# Substitutions in a minibinder against an HTH cro/C1-type domain-containing protein

The target was an HTH cro/C1-type domain-containing protein.

Target sequence: MVKVADLPSFDMAESLKTEEDIVMYLNMVLEDNDPAELAHALGVIAKARGMTQIANDAGIGREALYKALRQNSAPRFDTINRVVNAIGLKLTIQAP

Starting minibinder: MRYERFRRKLAERALKQGAANIDESDVEDILRKLPGIETMVAAPVDGRYAIVLTVRDGGEFKHVHLIASRELYERLVRALAAR

In silico complex, binder last:
Amino acid sequence: MVKVADLPSFDMAESLKTEEDIVMYLNMVLEDNDPAELAHALGVIAKARGMTQIANDAGIGREALYKALRQNSAPRFDTINRVVNAIGLKLTIQAP
Amino acid sequence: MRYERFRRKLAERALKQGAANIDESDVEDILRKLPGIETMVAAPVDGRYAIVLTVRDGGEFKHVHLIASRELYERLVRALAAR
Repeated sequence: MVKVADLPSFDMAESLKTEEDIVMYLNMVLEDNDPAELAHALGVIAKARGMTQIANDAGIGREALYKALRQNSAPRFDTINRVVNAIGLKLTIQAP
Repeated sequence: MRYERFRRKLAERALKQGAANIDESDVEDILRKLPGIETMVAAPVDGRYAIVLTVRDGGEFKHVHLIASRELYERLVRALAAR
């Protein structure tokens, strides 16, 4: 019998090597409408790209970025937008 | 169909990483944890489904993976949709 907590870990960051993969991942996460999940997802990408690099490009202190993207966070929208832009992406609005 | 290429990529990687096969008794345990499951990404692979779950556990998010038959996968989909 296998419990959910006992299932093997999946390395999401290893699946986010290309810009296309990152875009697809973030769009899927955004559909869940859960700010804490979005913060987590951005944290996965930031660690994969280099936390220091993303902080510099976003114009945010490294410690401030780390705190904003930690689990169960609800970061400010300007922080979200800066991080997305630092990753090389832009937020846009689409009709369903 | 949405994000199909990305879903398949994740599913194939999960299969290569040694995702655990589950059976009907395992599905009951998974369904018991439904409030902690945030998302499910799945795609068919060789007549089964490779599944990546994003789970909230004690204030932390985790990604786990598993392999299920089509029947068990469809039970998971229906249960998640009903919550």

All structures and binding effects here were predicted by computation, and none was measured in an experiment.

## Round 1: K9H

Lys9, in the binder's first helix, lay against target Asp21 and formed a salt bridge with it. The histidine variant was predicted to bind more weakly than the starting design, which remained the baseline. It could not be placed reliably on the target. Histidine is shorter than lysine and mostly uncharged at neutral pH, so it probably could not maintain the charge pair.

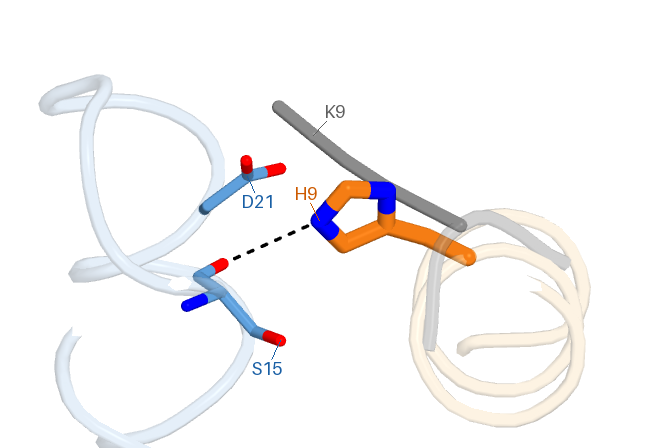
K9H beside target Ser15 and Asp21, with the old side chain in gray, the new one in orange and target residues in blue. These views use one predicted model apiece and draw its polar contacts as dashes; the text counts only contacts that most of the models share.

## Round 2: A14D

Further along that helix, binder Ala14 touched the ring of target Phe10. Aspartate here was expected to reduce affinity and was not kept. The binder settled into a different pose, in which Asp14 had no consistent partner. A likely reason is the cost of stripping water from a carboxylate to set it against a nonpolar ring.

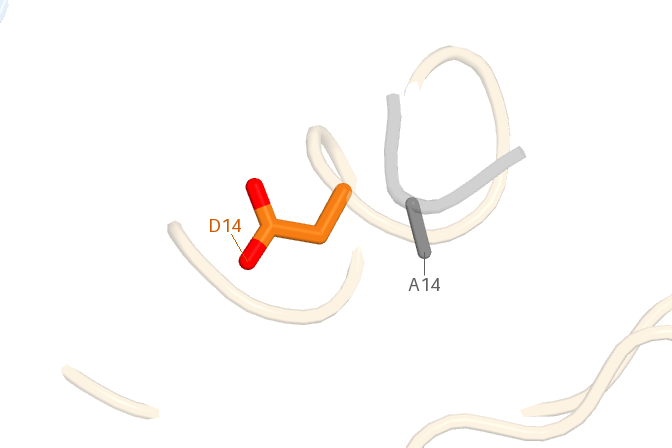
A14D, with the old binder laid onto the new pose and no target residue near enough to draw.

## Round 3: L10F

Binder Leu10, also in the first helix, nestled against target Phe10 and Met12. With phenylalanine in its place, the design was predicted to bind far worse, and the baseline stood. No dependable complex emerged. Since the substitution preserved hydrophobic character, the trouble was probably the size or flat shape of the ring.

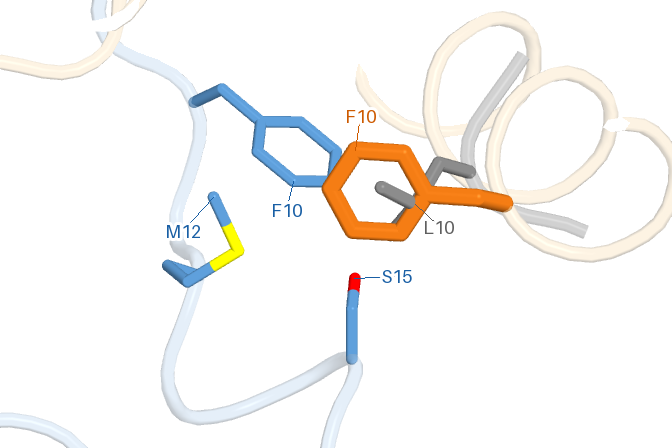
L10F with target Phe10, Met12 and Ser15.

## Round 4: R2E

This substitution reversed the charge of Arg2, which reached from the binder's N-terminal loop to form a salt bridge with target Glu31. Predicted binding was about the same, and arginine stayed. Glu2 only grazed target Met24. The original bridge may have been worth little, as is common near a chain end, where side chains can turn toward water.

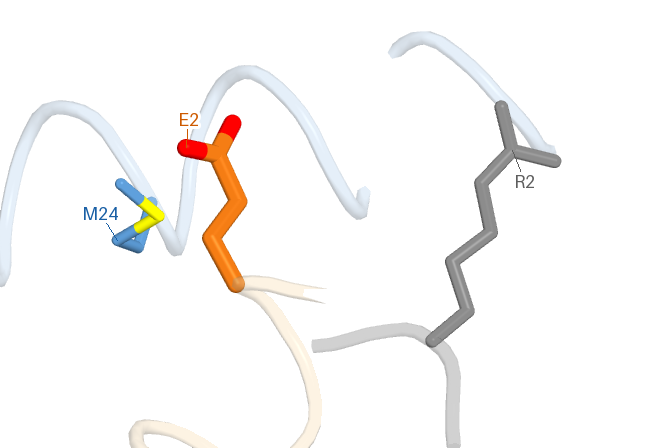
R2E near target Met24, with the old binder laid onto the new pose.

## Round 5: V52A

Val52, on the binder's second strand, was another neighbor of target Phe10. Trimming it to alanine was expected to reduce affinity sharply, so valine was retained. The variant's position on the target was uncertain. Removing two methyl groups may have left a cavity beside the target's ring or loosened the binder's own core.

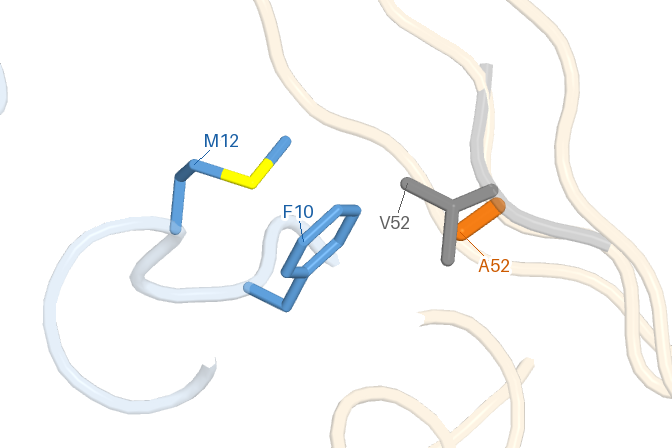
V52A with target Phe10 and Met12.

## Round 6: G59N

Binder Gly59 sat in a loop, in marginal contact with target Gln71 and Asn72. The asparagine variant was comparable by the score and was not adopted. Asn59 brushed the same residues just as lightly, suggesting that the added side chain found nothing useful to hold.

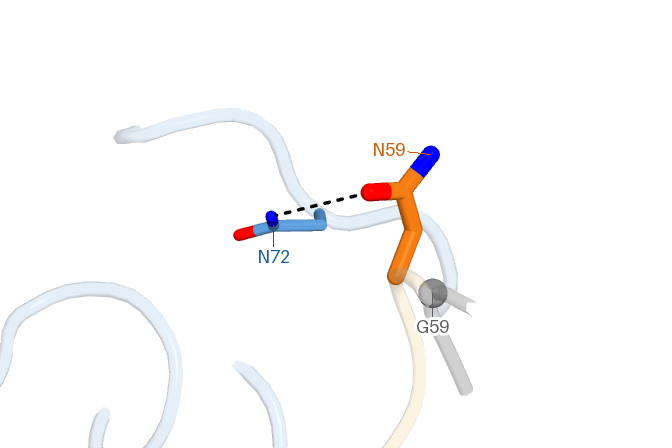
G59N beside target Asn72.

## Round 7: A20L

Ala20, in the loop after the binder's first helix, rested on target Pro8. Leucine gave a design predicted to bind worse, and alanine remained. The modelled complex was too uncertain to show new contacts. A larger hydrophobic group helps only if there is room for it, and here there may have been little.

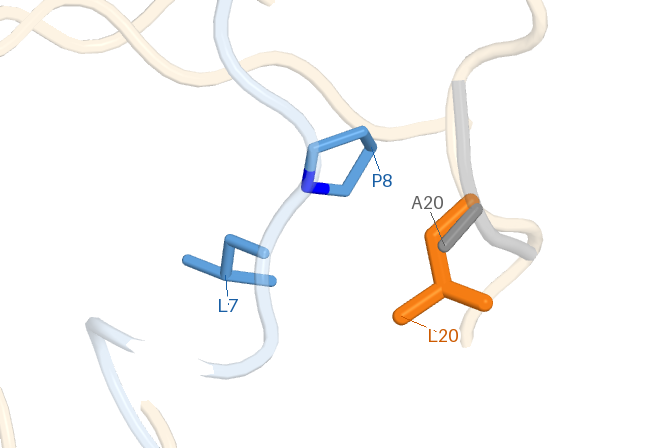
A20L with target Leu7 and Pro8.

## Round 8: F61K

Phe61, on the binder's third strand, lay against target Ala36, Glu37, His40 and Gln71, and its backbone hydrogen-bonded to Gln71. The lysine variant was predicted to bind much more weakly and was dropped. It had no trustworthy binding arrangement. Although lysine could in principle pair with target Glu37, a flexible charged chain was probably a poor replacement for a broad aromatic surface.

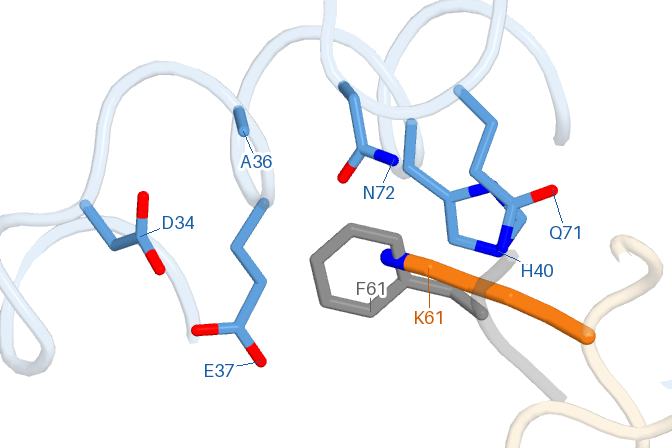
F61K among target Asp34, Ala36, Glu37, His40, Gln71 and Asn72.

## Round 9: K33Q

Lys33, in the binder's second helix, leaned on target Val4. With glutamine there, the design was predicted to bind more tightly and became the baseline.

Gln33 hydrogen-bonded to the backbone of target Val2 and Val4 while touching Lys3 and Val4. Elsewhere, binder Asp29 gained a hydrogen bond to the backbone of target Val2, binder Lys62 gained one to the backbone of target Ala5, and binder Asp57 also met Ala5. An amide can both donate and accept hydrogen bonds, which likely suited the exposed backbone of the target's N-terminal segment.

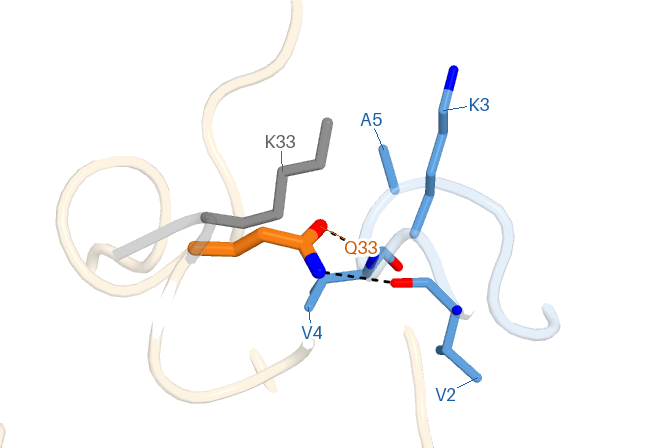
K33Q alongside target Val2, Lys3, Val4 and Ala5.

## Round 10: L53I

Leu53, on the binder's second strand, made only glancing contact with target Val4. The isoleucine variant was inferior by the score to the K33Q baseline and was set aside.

Ile53 had no consistent target contact. Binder Val55 lost its contact with target Val4, and binder Arg56 lost its salt bridge to target Asp34. Meanwhile binder Arg2, Arg7 and Ile30 gained contacts with target Glu31, Met28 and Val2, respectively. Moving the side chain's branch point may have shifted the strand, at a cost those gains did not cover.

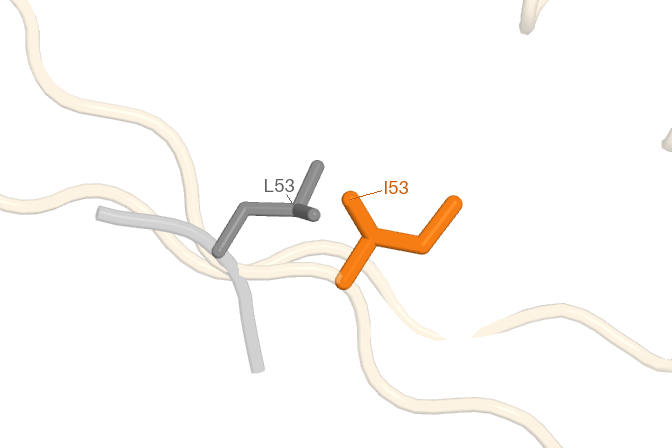
L53I, with the old binder laid onto the new pose and no target residue close enough to show.

## Round 11: L10I

Binder Leu10, the neighbor of target Phe10 and Met12, was changed to isoleucine. This was expected to reduce affinity greatly, and leucine stayed. The variant could not be positioned with confidence. Isoleucine matches leucine in size but branches nearer the backbone and is less favorable in a helix. Together with L10F, this suggested that the site depended on leucine's particular shape.

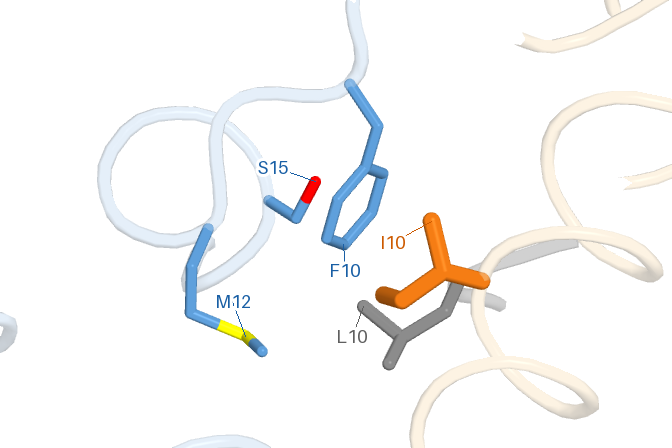
L10I with target Phe10, Met12 and Ser15.

## Round 12: Y3Q

Tyr3, in the binder's N-terminal loop, spread across target Met24, Asn27, Met28 and Glu31 and hydrogen-bonded to Glu31. The glutamine variant was predicted to bind far worse and was discarded. No reliable bound structure was obtained. Glutamine can still donate a hydrogen bond, so the greater loss was probably the ring that covered the methionines of this target helix.

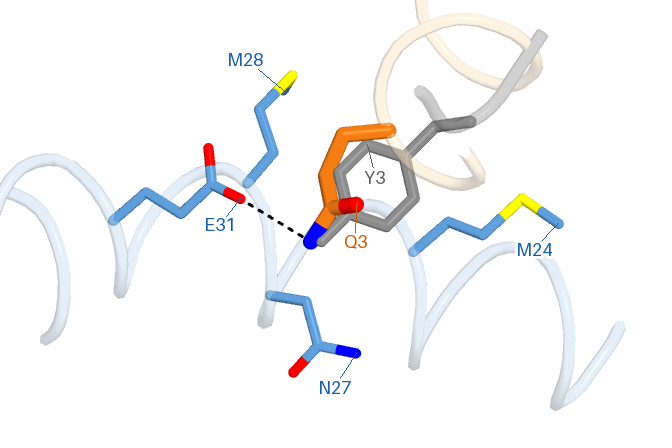
Y3Q facing target Met24, Asn27, Met28 and Glu31.

## Round 13: A20M

Methionine replaced binder Ala20, the loop residue touching target Pro8. The result was far inferior by the score, leaving the baseline unchanged. Its placement on the target was unresolved. Both branched leucine and flexible methionine had now fared poorly here, consistent with a space that accommodates only a small side chain.

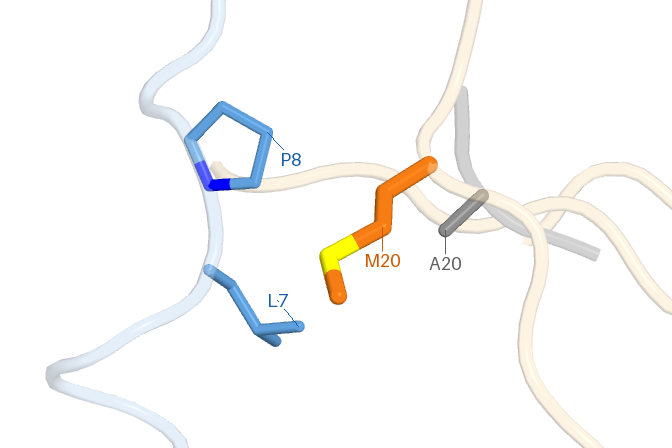
A20M with target Leu7 and Pro8.

## Round 14: K62E

Lys62, on the binder's third strand, touched target Ala5 and hydrogen-bonded to its backbone. Switching to glutamate left predicted affinity essentially unchanged, and lysine was kept. Glu62 lacked the hydrogen bond and only skimmed Ala5, so that bond apparently contributed little by itself.

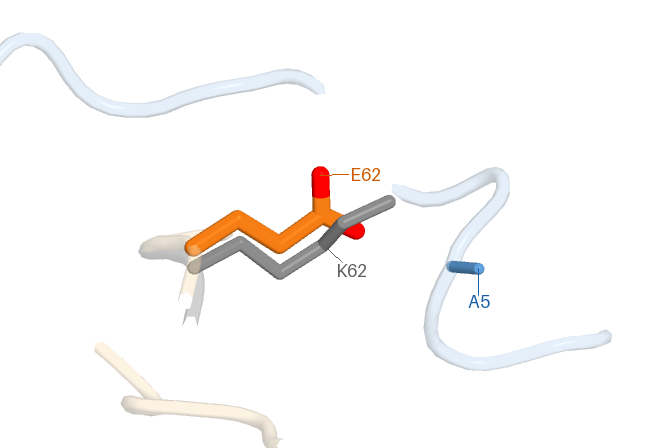
K62E beside target Ala5.

## Round 15: Q17L

Gln17, in the binder's first helix, contacted target Phe10 and hydrogen-bonded to the backbone of target Asp11. Leucine was expected to enhance affinity, and K33Q+Q17L became the baseline.

Leu17 gave up the hydrogen bond but stayed against Phe10. Binder Arg7 and Val41 picked up contacts with target Met28, while binder His65 lost its hydrogen bond to the backbone of target Ser9. A more completely nonpolar enclosure for the target's ring probably outweighed the polar contacts lost.

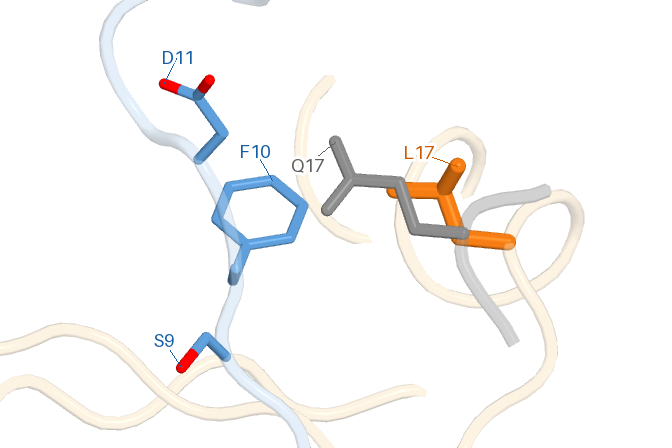
Q17L with target Ser9, Phe10 and Asp11.

## Round 16: T39R

Thr39, on the binder's first strand, scarcely reached target Asp32 and Glu37. The arginine variant was predicted to bind better, making K33Q+Q17L+T39R the baseline.

Arg39 formed salt bridges with both acids and lay along target Met28 and Val29. Binder Glu38 was no longer close to the like charge of target Asp32, and binder Arg7 lost its contact with target Met28. Arginine seemed to suit both parts of this patch, with its long stem on the nonpolar residues and its positive tip at the carboxylates.

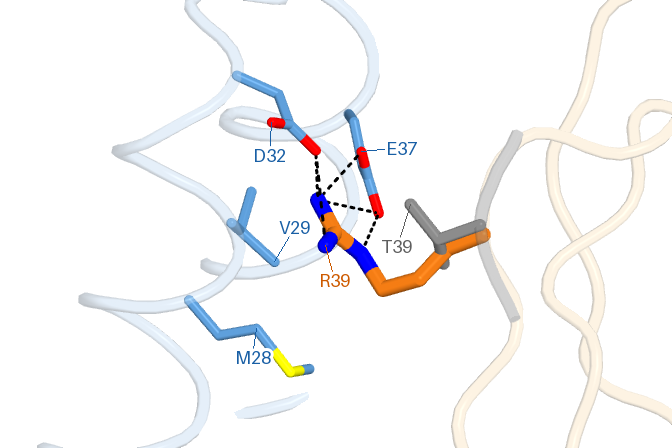
T39R among target Met28, Val29, Asp32 and Glu37.

## Round 17: R13E

Arg13, in the binder's first helix, touched target Phe10, Glu14 and Ser15. With glutamate, the design was predicted to bind about as well, and the baseline held. Glu13 retained only the Phe10 contact. The nonpolar stem that both side chains share may have supplied most of what this position contributed.

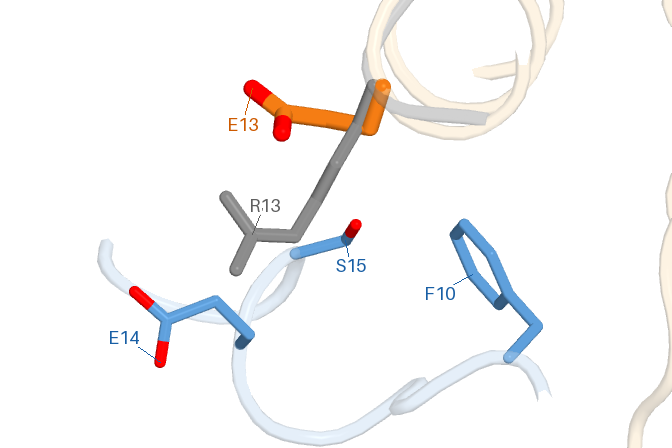
R13E with target Phe10, Glu14 and Ser15.

## Round 18: Q33M

Methionine replaced binder Gln33, which touched target Lys3 and Val4 and hydrogen-bonded to the backbone of Val2 and Val4. The variant was predicted to bind much more weakly, so glutamine remained.

Met33 contacted target Leu7 instead, and binder Lys62 lost its hydrogen bond to the backbone of target Ala5. Neither lysine nor methionine made glutamine's backbone hydrogen bonds, which supported the inference that the amide was what mattered here.

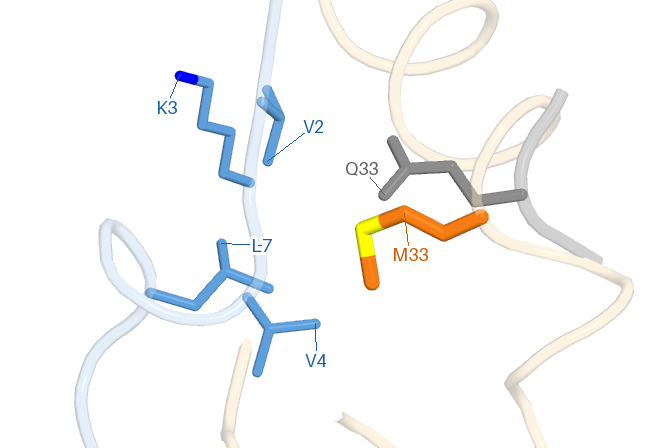
Q33M with target Val2, Lys3, Val4 and Leu7.

## Round 19: E60W

Glu60, on the binder's third strand, formed a salt bridge with target Arg70. Tryptophan was expected to leave affinity about where it was and was not carried forward. Trp60 lay against target Arg70 and Gln71, and binder Phe61 gained contact with Gln71. The added surface contact may have roughly balanced the lost charge pair.

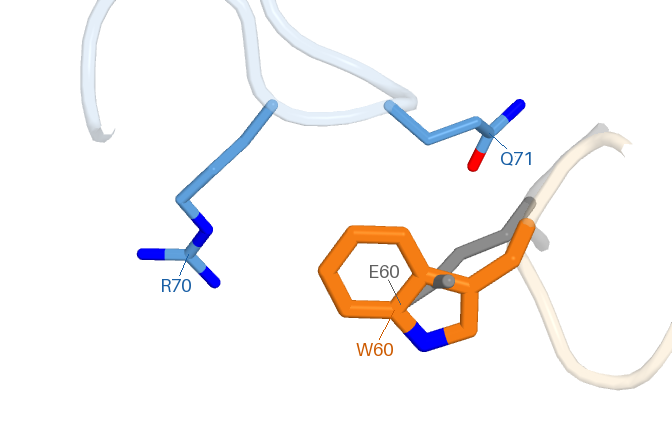
E60W beside target Arg70 and Gln71.

## The final design and what the predictions favor

The best design carried K33Q+Q17L+T39R. It was predicted to bind far more tightly than the starting design, and its interface was modelled with confidence.

Final sequence: MRYERFRRKLAERALKLGAANIDESDVEDILRQLPGIERMVAAPVDGRYAIVLTVRDGGEFKHVHLIASRELYERLVRALAAR

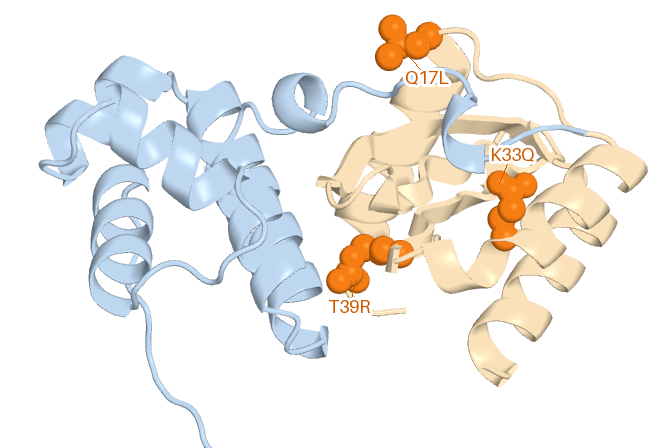
The whole final complex, with the target in pale blue, the binder in pale orange and the side chains changed by K33Q+Q17L+T39R as orange spheres.

The predictions favor a close-fitting nonpolar enclosure around target Phe10, built from binder Leu10, Ala14, Leu17 and Val52, with a small residue at binder position 20 against target Pro8. Beside it, binder His63 and His65 paired backbone to backbone with target Phe10 and Pro8, though neither was varied. Aromatic side chains are favored at binder position 3, over target Met24 and Met28, and at position 61, against target Ala36, Glu37 and His40.

Among polar groups, the predictions favor glutamine at binder position 33 for the target's N-terminal backbone, arginine at 39 for target Asp32 and Glu37, and lysine at 9 for target Asp21. Binder positions 2, 13, 59, 60 and 62 each tolerated the one substitution tried, so a modelled salt bridge or hydrogen bond need not be essential.

The changes to avoid in the binder, by these predictions, are a negative charge at 14, extra bulk at 20, a smaller side chain at 52, and loss of the rings at 3 and 61 or the amide at 33. Even swapping leucine for isoleucine was disfavored at 10 and 53, so side-chain shape deserves as much care as hydrophobicity.